The target is a response regulator receiver protein from Desulfonatronovibrionaceae.

Target sequence: MTRDTFMHILMAGTKGDNKFWKAMGLLEELSAKRIAVTDKESLFQALSTIPGPVMVLVLSSCLSEKLTKEEILRIREDYEAEIIVAGKFSTWRDELSARTAGIACYILLPDEAPVLAEQTRHLLNTCRRRLDNQPGRLRGNNRTGRNVPFAS

Starting minibinder, 71 residues: NAALIAALRAEVARLEAEQGRPVSEQTRRNINEAYREFEAFGLVGRDLYYAMRRAIDELVRQDREARRRRQ

Predicted starting complex, target first:
């Protein structure tokens, strides 16, 4: 479908996180461009260069721990990316904290790897429905950053 | 949400049967706390169920470990 070329999956995990990157192979079945980054700097560079507002970020738990709440909010609001955190957890309170910071979904690896592709597809479809219902949104500031908070 | 709570109770019961003993009263309270906190956050339906499935697996595992330490 021609619309599938708008959709991107940004996969952000640390080098050597073999369980995370093995699970990313499950996303090959999805009709979206996959982009891989391995640190916080390259994550934000990719976010600023990906055209269009329809994006799912699959973020390793290890890399998620290196992001502030403000950075997660920026990904959500400025880039309009839906965030899946995938990886190892220690507690349900850690999941609640991540959800409070704005993530859409949490995937425990390796235990929940079989559902990763379906959850990612669900969020891509949610993003596509949002785009289809608000066609004027693509005309905003989406060349290098999705929006600039223009408070003046 | 009676159906969701019934499904979560059934999962706890399945885990209790698998390990051959009930979870502690403290573990039941901790499960209820997780449910209230996720619900208060606004999780519903499927999202609440999966978050609670992860919480239950964690808390039952911690219950088992706590028992071993007391032996």
């Amino acid at each position: 479908m021609t619309r599938d070329t708008f959709m991107h999956i940004l996969m952000a995990g640390t080098k050597g996180d073999n369980k995370f990157w093995k699970a990313m192979g499950l996303l090959e079945e999805l009709s979206a461009k996959r982009i891989a980054v391995t640190d916080k700097e390259s994550l934000f560079q990719a976010l600023s260069t990906i055209p269009g507002p329809v994006m799912v970020l699959v973020l390793s738990s290890c890399l998620s721990e290196k992001l502030t709440k403000e950075e997660i909010l920026r990904i959500r609001e400025d880039y309009e990316a839906e965030i899946i955190v995938a990886g190892k957890f220690s507690t349900w309170r850690d999941e609640l904290s991540a959800r409070t910071a704005g993530i859409a979904c949490y995937i425990l690896l390796p235990d929940e790897a079989p559902v990763l592709a379906e959850q990612t597809r669900h969020l891509l479809n949610t993003c596509r429905r949002r785009l289809d219902n608000q066609p004027g949104r693509l005309r905003g500031n989406n060349r290098t950053g999705r929006n600039v908070p223009f408070a003046s | 949400n009676a159906a969701l709570i019934a499904a979560l109770r059934a999962e706890v019961a399945r885990l209790e049967a698998e390990q051959g003993r009930p979870v502690s009263e403290q573990t039941r309270r901790n499960i209820n706390e997780a449910y209230r906190e996720f619900e208060a956050f606004g999780l519903v339906g499927r999202d609440l169920y999966y978050a609670m499935r992860r919480a239950i697996d964690e808390l039952v595992r911690q219950d088992r470990e706590a028992r071993r330490r007391r032996q």

The site includes a target helix bearing Trp92, Arg93, Glu95, Leu96, Arg99 and Thr100, with strand residues Tyr106 and Leu108 and nearby loops. Residues numbered above 71 are the target's; all others named are the binder's. The structures and binding outcomes here come from prediction, not measurement. Each mutant is made from and compared with the working design, initially the starting sequence.

## Mutant 1

What happens with valine in place of Glu37, glutamine in place of Phe41 and glutamate in place of Ala55?

Result: Predicted binding is far weaker, with no reliable placement. Glu37 and Ala55 normally touch target Trp92, and Phe41 covers Leu96, Arg99 and Thr100. Added polarity at 41 and 55 may suit this greasy patch poorly.

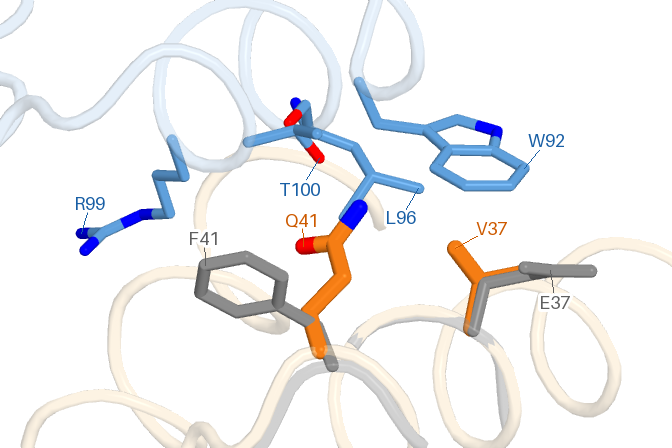
Edits to Gln41 and Val37, overlaid on the earlier pose (old side chains gray, new orange), near target Trp92 and Leu96 (blue). Throughout, dashed lines are the polar contacts of just the one model drawn; the text goes by what most predictions agree on, which may be fewer bonds.

## Mutant 2

What about tryptophan in place of Glu33, isoleucine in place of Ala34 and glycine in place of Glu58?

Result: The modelled interaction gets weaker. Positions 33 and 34 still touch target Trp92, but the Arg93 salt bridge and Glu58's hydrogen bond to the Trp92 backbone disappear. Ala55 and Leu59 also leave Trp92, suggesting a looser fit.

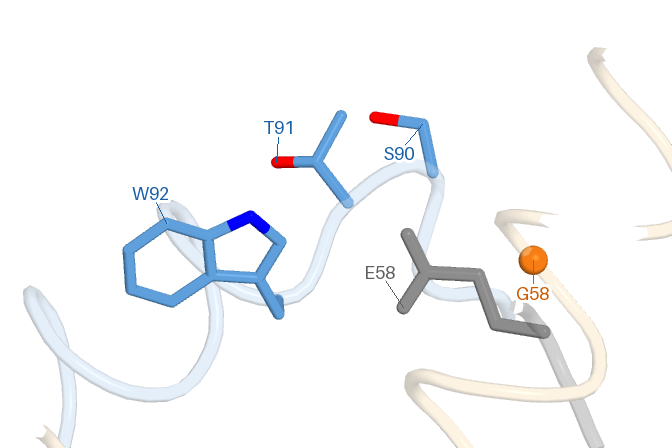
Glycine in place of Glu58, near target Thr91 and Trp92.

## Mutant 3

How does the binder fare with glutamate in place of both Phe38 and Ala51, and aspartate in place of Glu58?

Result: It is far less likely to bind, by the model, and its position is uncertain. Phe38 ordinarily lies against target Trp92, Glu95 and Leu96, while Ala51 grazes Glu95. The new acids may sacrifice packing and repel Glu95.

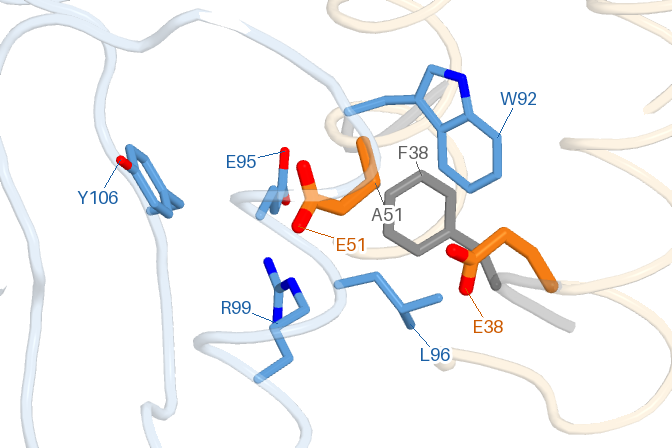
Edits to Glu38 and Glu51, overlaid on the earlier pose near target Trp92 and Glu95.

## Mutant 4

What follows from lysine in place of both Phe41 and Arg54, and glycine in place of Ala55?

Result: Predicted affinity is much lower, and no dependable pose emerges. Arg54 normally pairs with target Glu95 and Glu112 and hydrogen-bonds to the Tyr106 backbone. Lysine may not reproduce this network, and the other edits remove nonpolar surface.

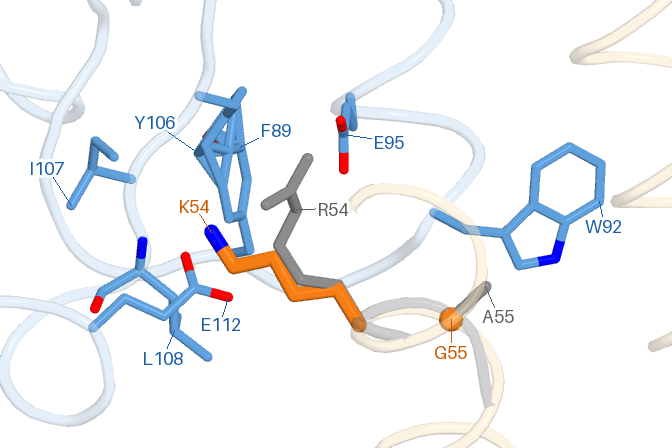
Edits to Lys54 and Gly55, overlaid on the earlier pose near target Trp92, Glu95 and Glu112.

## Mutant 5

What about leucine in place of Glu33, tryptophan in place of Phe41 and serine in place of Glu58?

Result: The combination is computed to be unfavorable, and the binder shifts. Trp41 hydrogen-bonds to target Thr100, but Leu33 cannot pair with Arg93, and Ser58 only brushes Ser90, losing the Trp92 backbone bond. No single edit can be blamed.

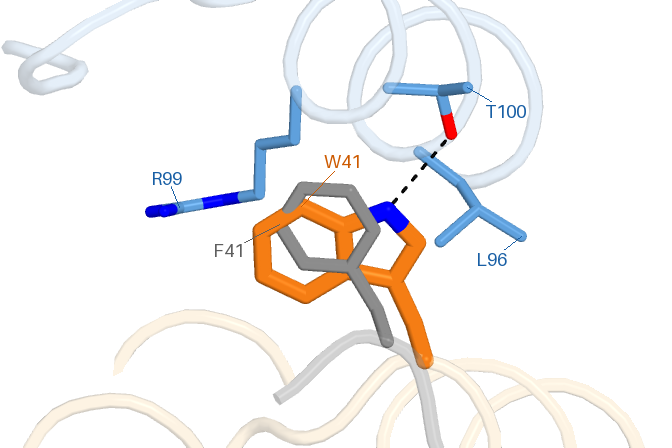
Tryptophan in place of Phe41, near target Leu96, Arg99 and Thr100.

## Mutant 6

What does arginine in place of Tyr50 do?

Result: Predicted binding is stronger, and Arg50 joins the working design. Tyrosine has no lasting contact, whereas arginine just reaches target Glu112. Charge attraction may help, but Arg54 loses Glu112 and its Tyr106 hydrogen bond, so the contacts do not clearly explain the gain.

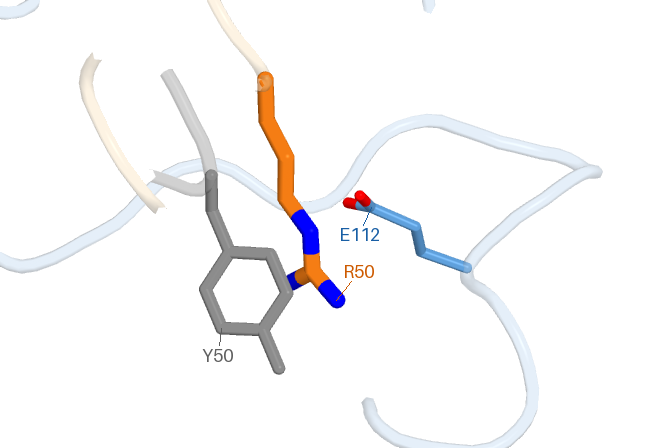
Arginine in place of Tyr50, near target Glu112.

## Mutant 7

What comes of methionine in place of Asn1, with histidine in place of both Phe41 and Asp57?

Result: Predicted affinity is lower. Positions 1 and 57 form no stable contacts before or after, and His41 keeps phenylalanine's target partners. The contacts leave this unexplained, though histidine's polarity may matter.

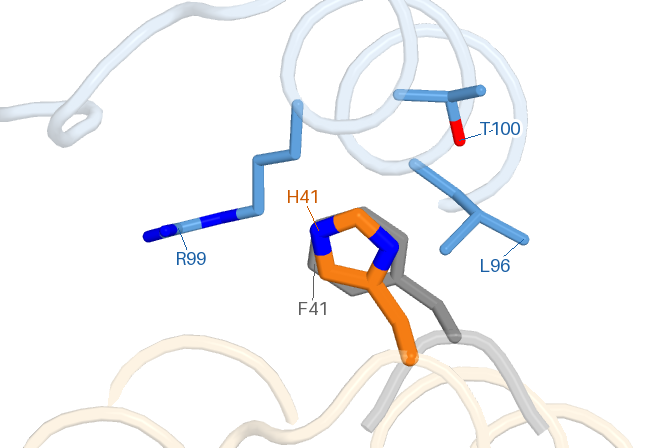
Histidine in place of Phe41, near target Leu96, Arg99 and Thr100.

## Mutant 8

How does arginine in place of Leu59 fare?

Result: The modelled interaction gets much weaker. Leucine rests against target Trp92, while arginine finds no consistent partner. The indole ring probably loses part of its nonpolar cradle.

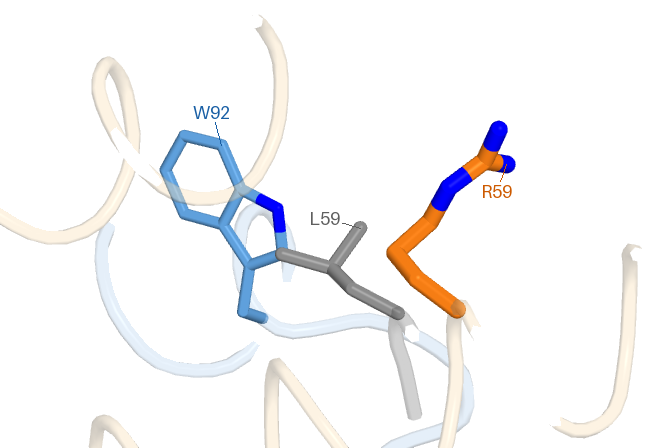
Arginine in place of Leu59, with target Trp92.

## Mutant 9

What happens with proline in place of Glu37?

Result: By the model, binding is far less likely, with no trustworthy pose. In the working design Glu37 touches target Trp92 and Leu96. Proline lacks a backbone amide hydrogen and probably distorts the binder's second helix.

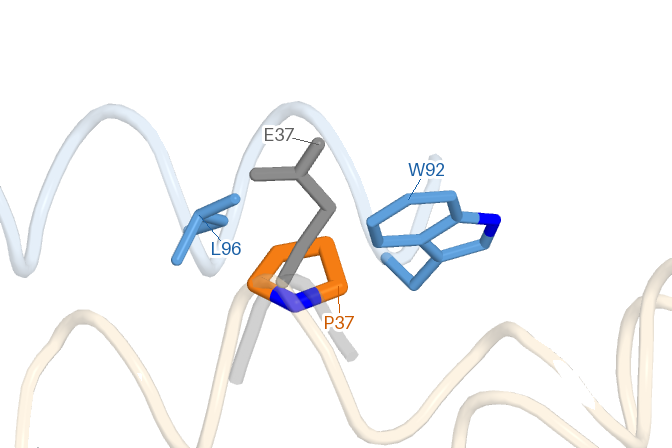
The edit to Pro37, overlaid on the earlier pose near target Trp92 and Leu96.

## Mutant 10

What about glutamine in place of Leu43, lysine in place of Arg54 and valine in place of Glu58?

Result: Predicted binding is much weaker, and the binder cannot be placed confidently. The original residues respectively touch target Arg99, pair with Glu95 and hydrogen-bond to the Trp92 backbone. Disturbing any of these could contribute.

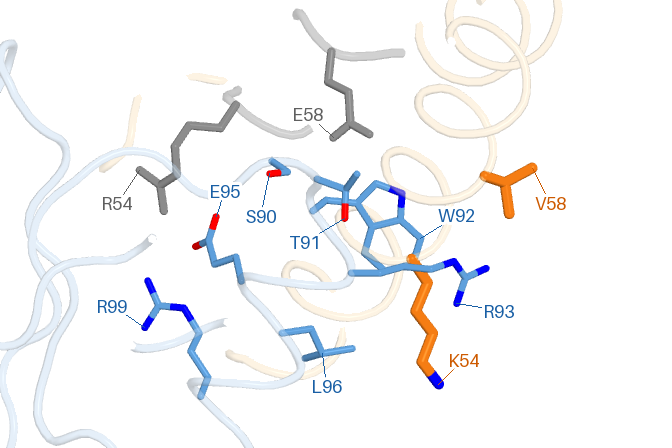
Edits to Lys54 and Val58, overlaid on the earlier pose near target Trp92 and Glu95.

## Mutant 11

What does aspartate in place of Phe38 do?

Result: The edit is computed to be highly unfavorable, leaving no reliable pose. A short acid probably cannot replace the ring against target Trp92 and Leu96, and may repel Glu95.

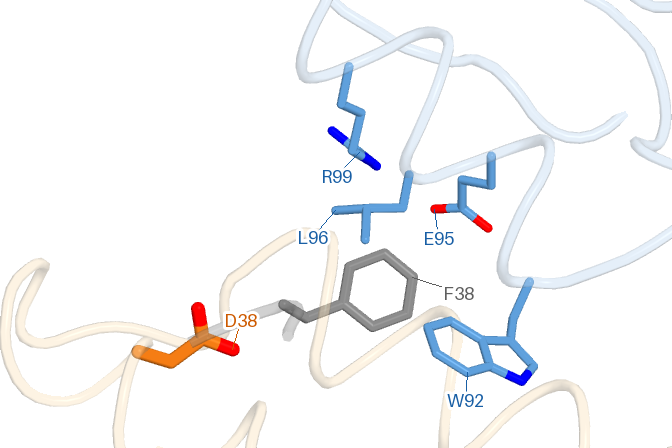
The edit to Asp38, overlaid on the earlier pose near target Trp92, Glu95 and Leu96.

## Mutant 12

What happens with methionine in place of Phe38?

Result: Predicted affinity is far lower. Methionine keeps target Trp92 but loses Glu95 and Leu96, and Glu33 leaves Trp92, although Glu37 gains a salt bridge to Arg93. Hydrophobicity alone seems insufficient without the broad ring.

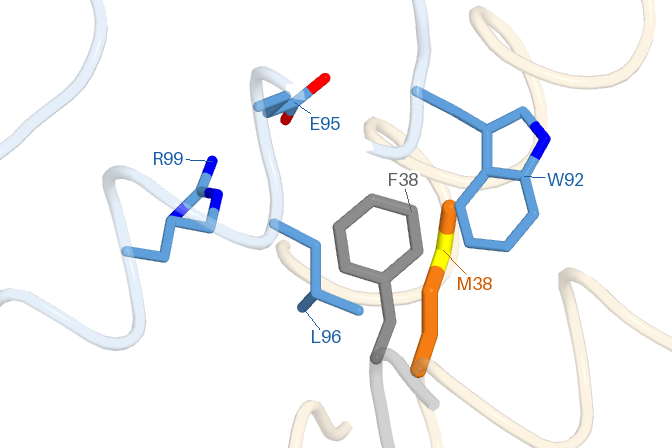
Methionine in place of Phe38, near target Trp92, Glu95 and Leu96.

## Mutant 13

What follows from glutamine in place of Glu33, glycine in place of Arg46 and histidine in place of Asp57?

Result: The modelled interaction gets stronger, and all three edits enter the working design. Gln33 keeps target Trp92 but gives up the Arg93 salt bridge; positions 46 and 57 have no lasting contacts before or after. Asp47 now pairs with target Arg99, while Arg54 meets Phe89 and regains Glu112, suggesting an indirect benefit of the combination.

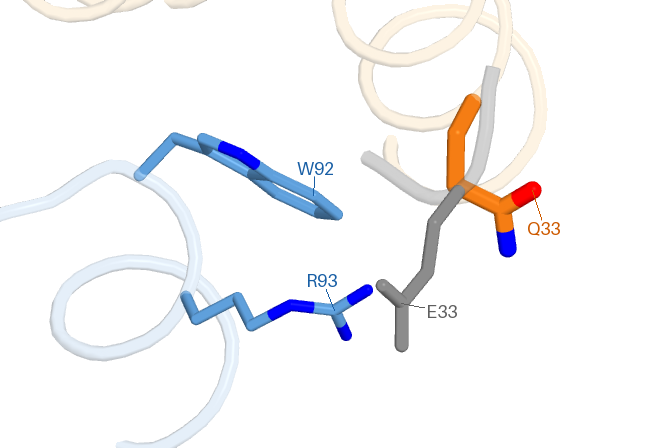
Glutamine in place of Glu33, near target Trp92 and Arg93.

## Mutant 14

How does arginine in place of Glu58 fare?

Result: This mutant is much less likely to bind, by the model. Arg58 trades target Phe89, Thr91 and Trp92 for Ser90, and Asp47 loses Arg99. Arginine, a hydrogen-bond donor, presumably cannot replace glutamate as an acceptor for the Trp92 backbone.

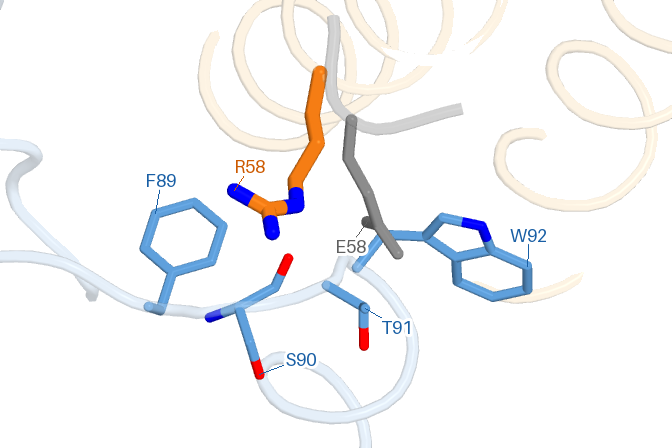
Arginine in place of Glu58, near target Ser90 and Trp92.

## Mutant 15

What comes of tryptophan in place of Arg54?

Result: Predicted binding is far weaker. Trp54 touches target Lys88 and Leu108 but cannot form arginine's salt bridges to Glu95 and Glu112. Arg50 pairs with Glu112 instead, apparently without compensating, and Asp47 loses Arg99.

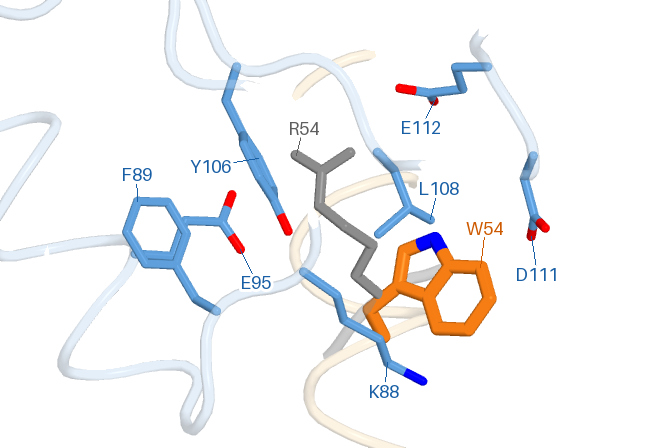
Tryptophan in place of Arg54, near target Glu95, Leu108 and Glu112.

## Mutant 16

What does phenylalanine in place of Leu43 do?

Result: It is computed to be strongly unfavorable. Either side chain touches target Arg99, but Gln33 now loses Trp92 and Glu58 loses Phe89. Extra bulk in this loop may nudge the binder's helices.

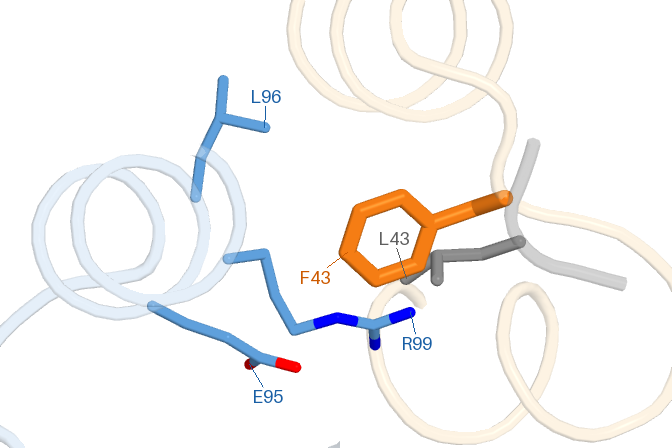
Phenylalanine in place of Leu43, near target Arg99.

## What does this target want?

The best design is mutant 13, carrying Gln33, Gly46, Arg50 and His57. Its predicted binding is far stronger than the starting design's, with a confidently modelled interface.

Final sequence: NAALIAALRAEVARLEAEQGRPVSEQTRRNINQAYREFEAFGLVGGDLYRAMRRAIHELVRQDREARRRRQ

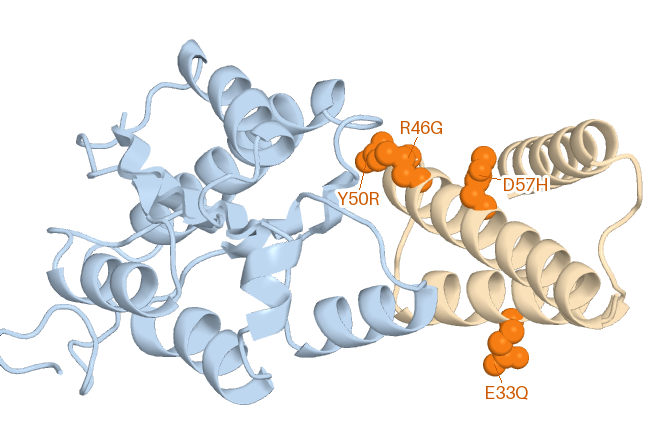
The final complex, target pale blue and binder pale orange, with side chains changed from the start as orange spheres.

The predictions favor enclosing target Trp92 with binder Gln33, Glu37, Phe38, Leu59 and the small Ala34 and Ala55. Phenylalanines at 38 and 41 cover Leu96, and leucine suits position 43 beside Arg99.

Around this core they favor complementary polar groups: Glu58 for the Trp92 backbone, Arg54 for Glu95 and Glu112, Arg50 near Glu112, Asp47 for Arg99 and Glu37 for Arg93. They argue against losing the ring at 38, and against proline at 37, phenylalanine at 43, tryptophan at 54 and arginine at 58 or 59. Polar replacements at 41 and 55 also look unfavorable, though these appear only alongside other edits.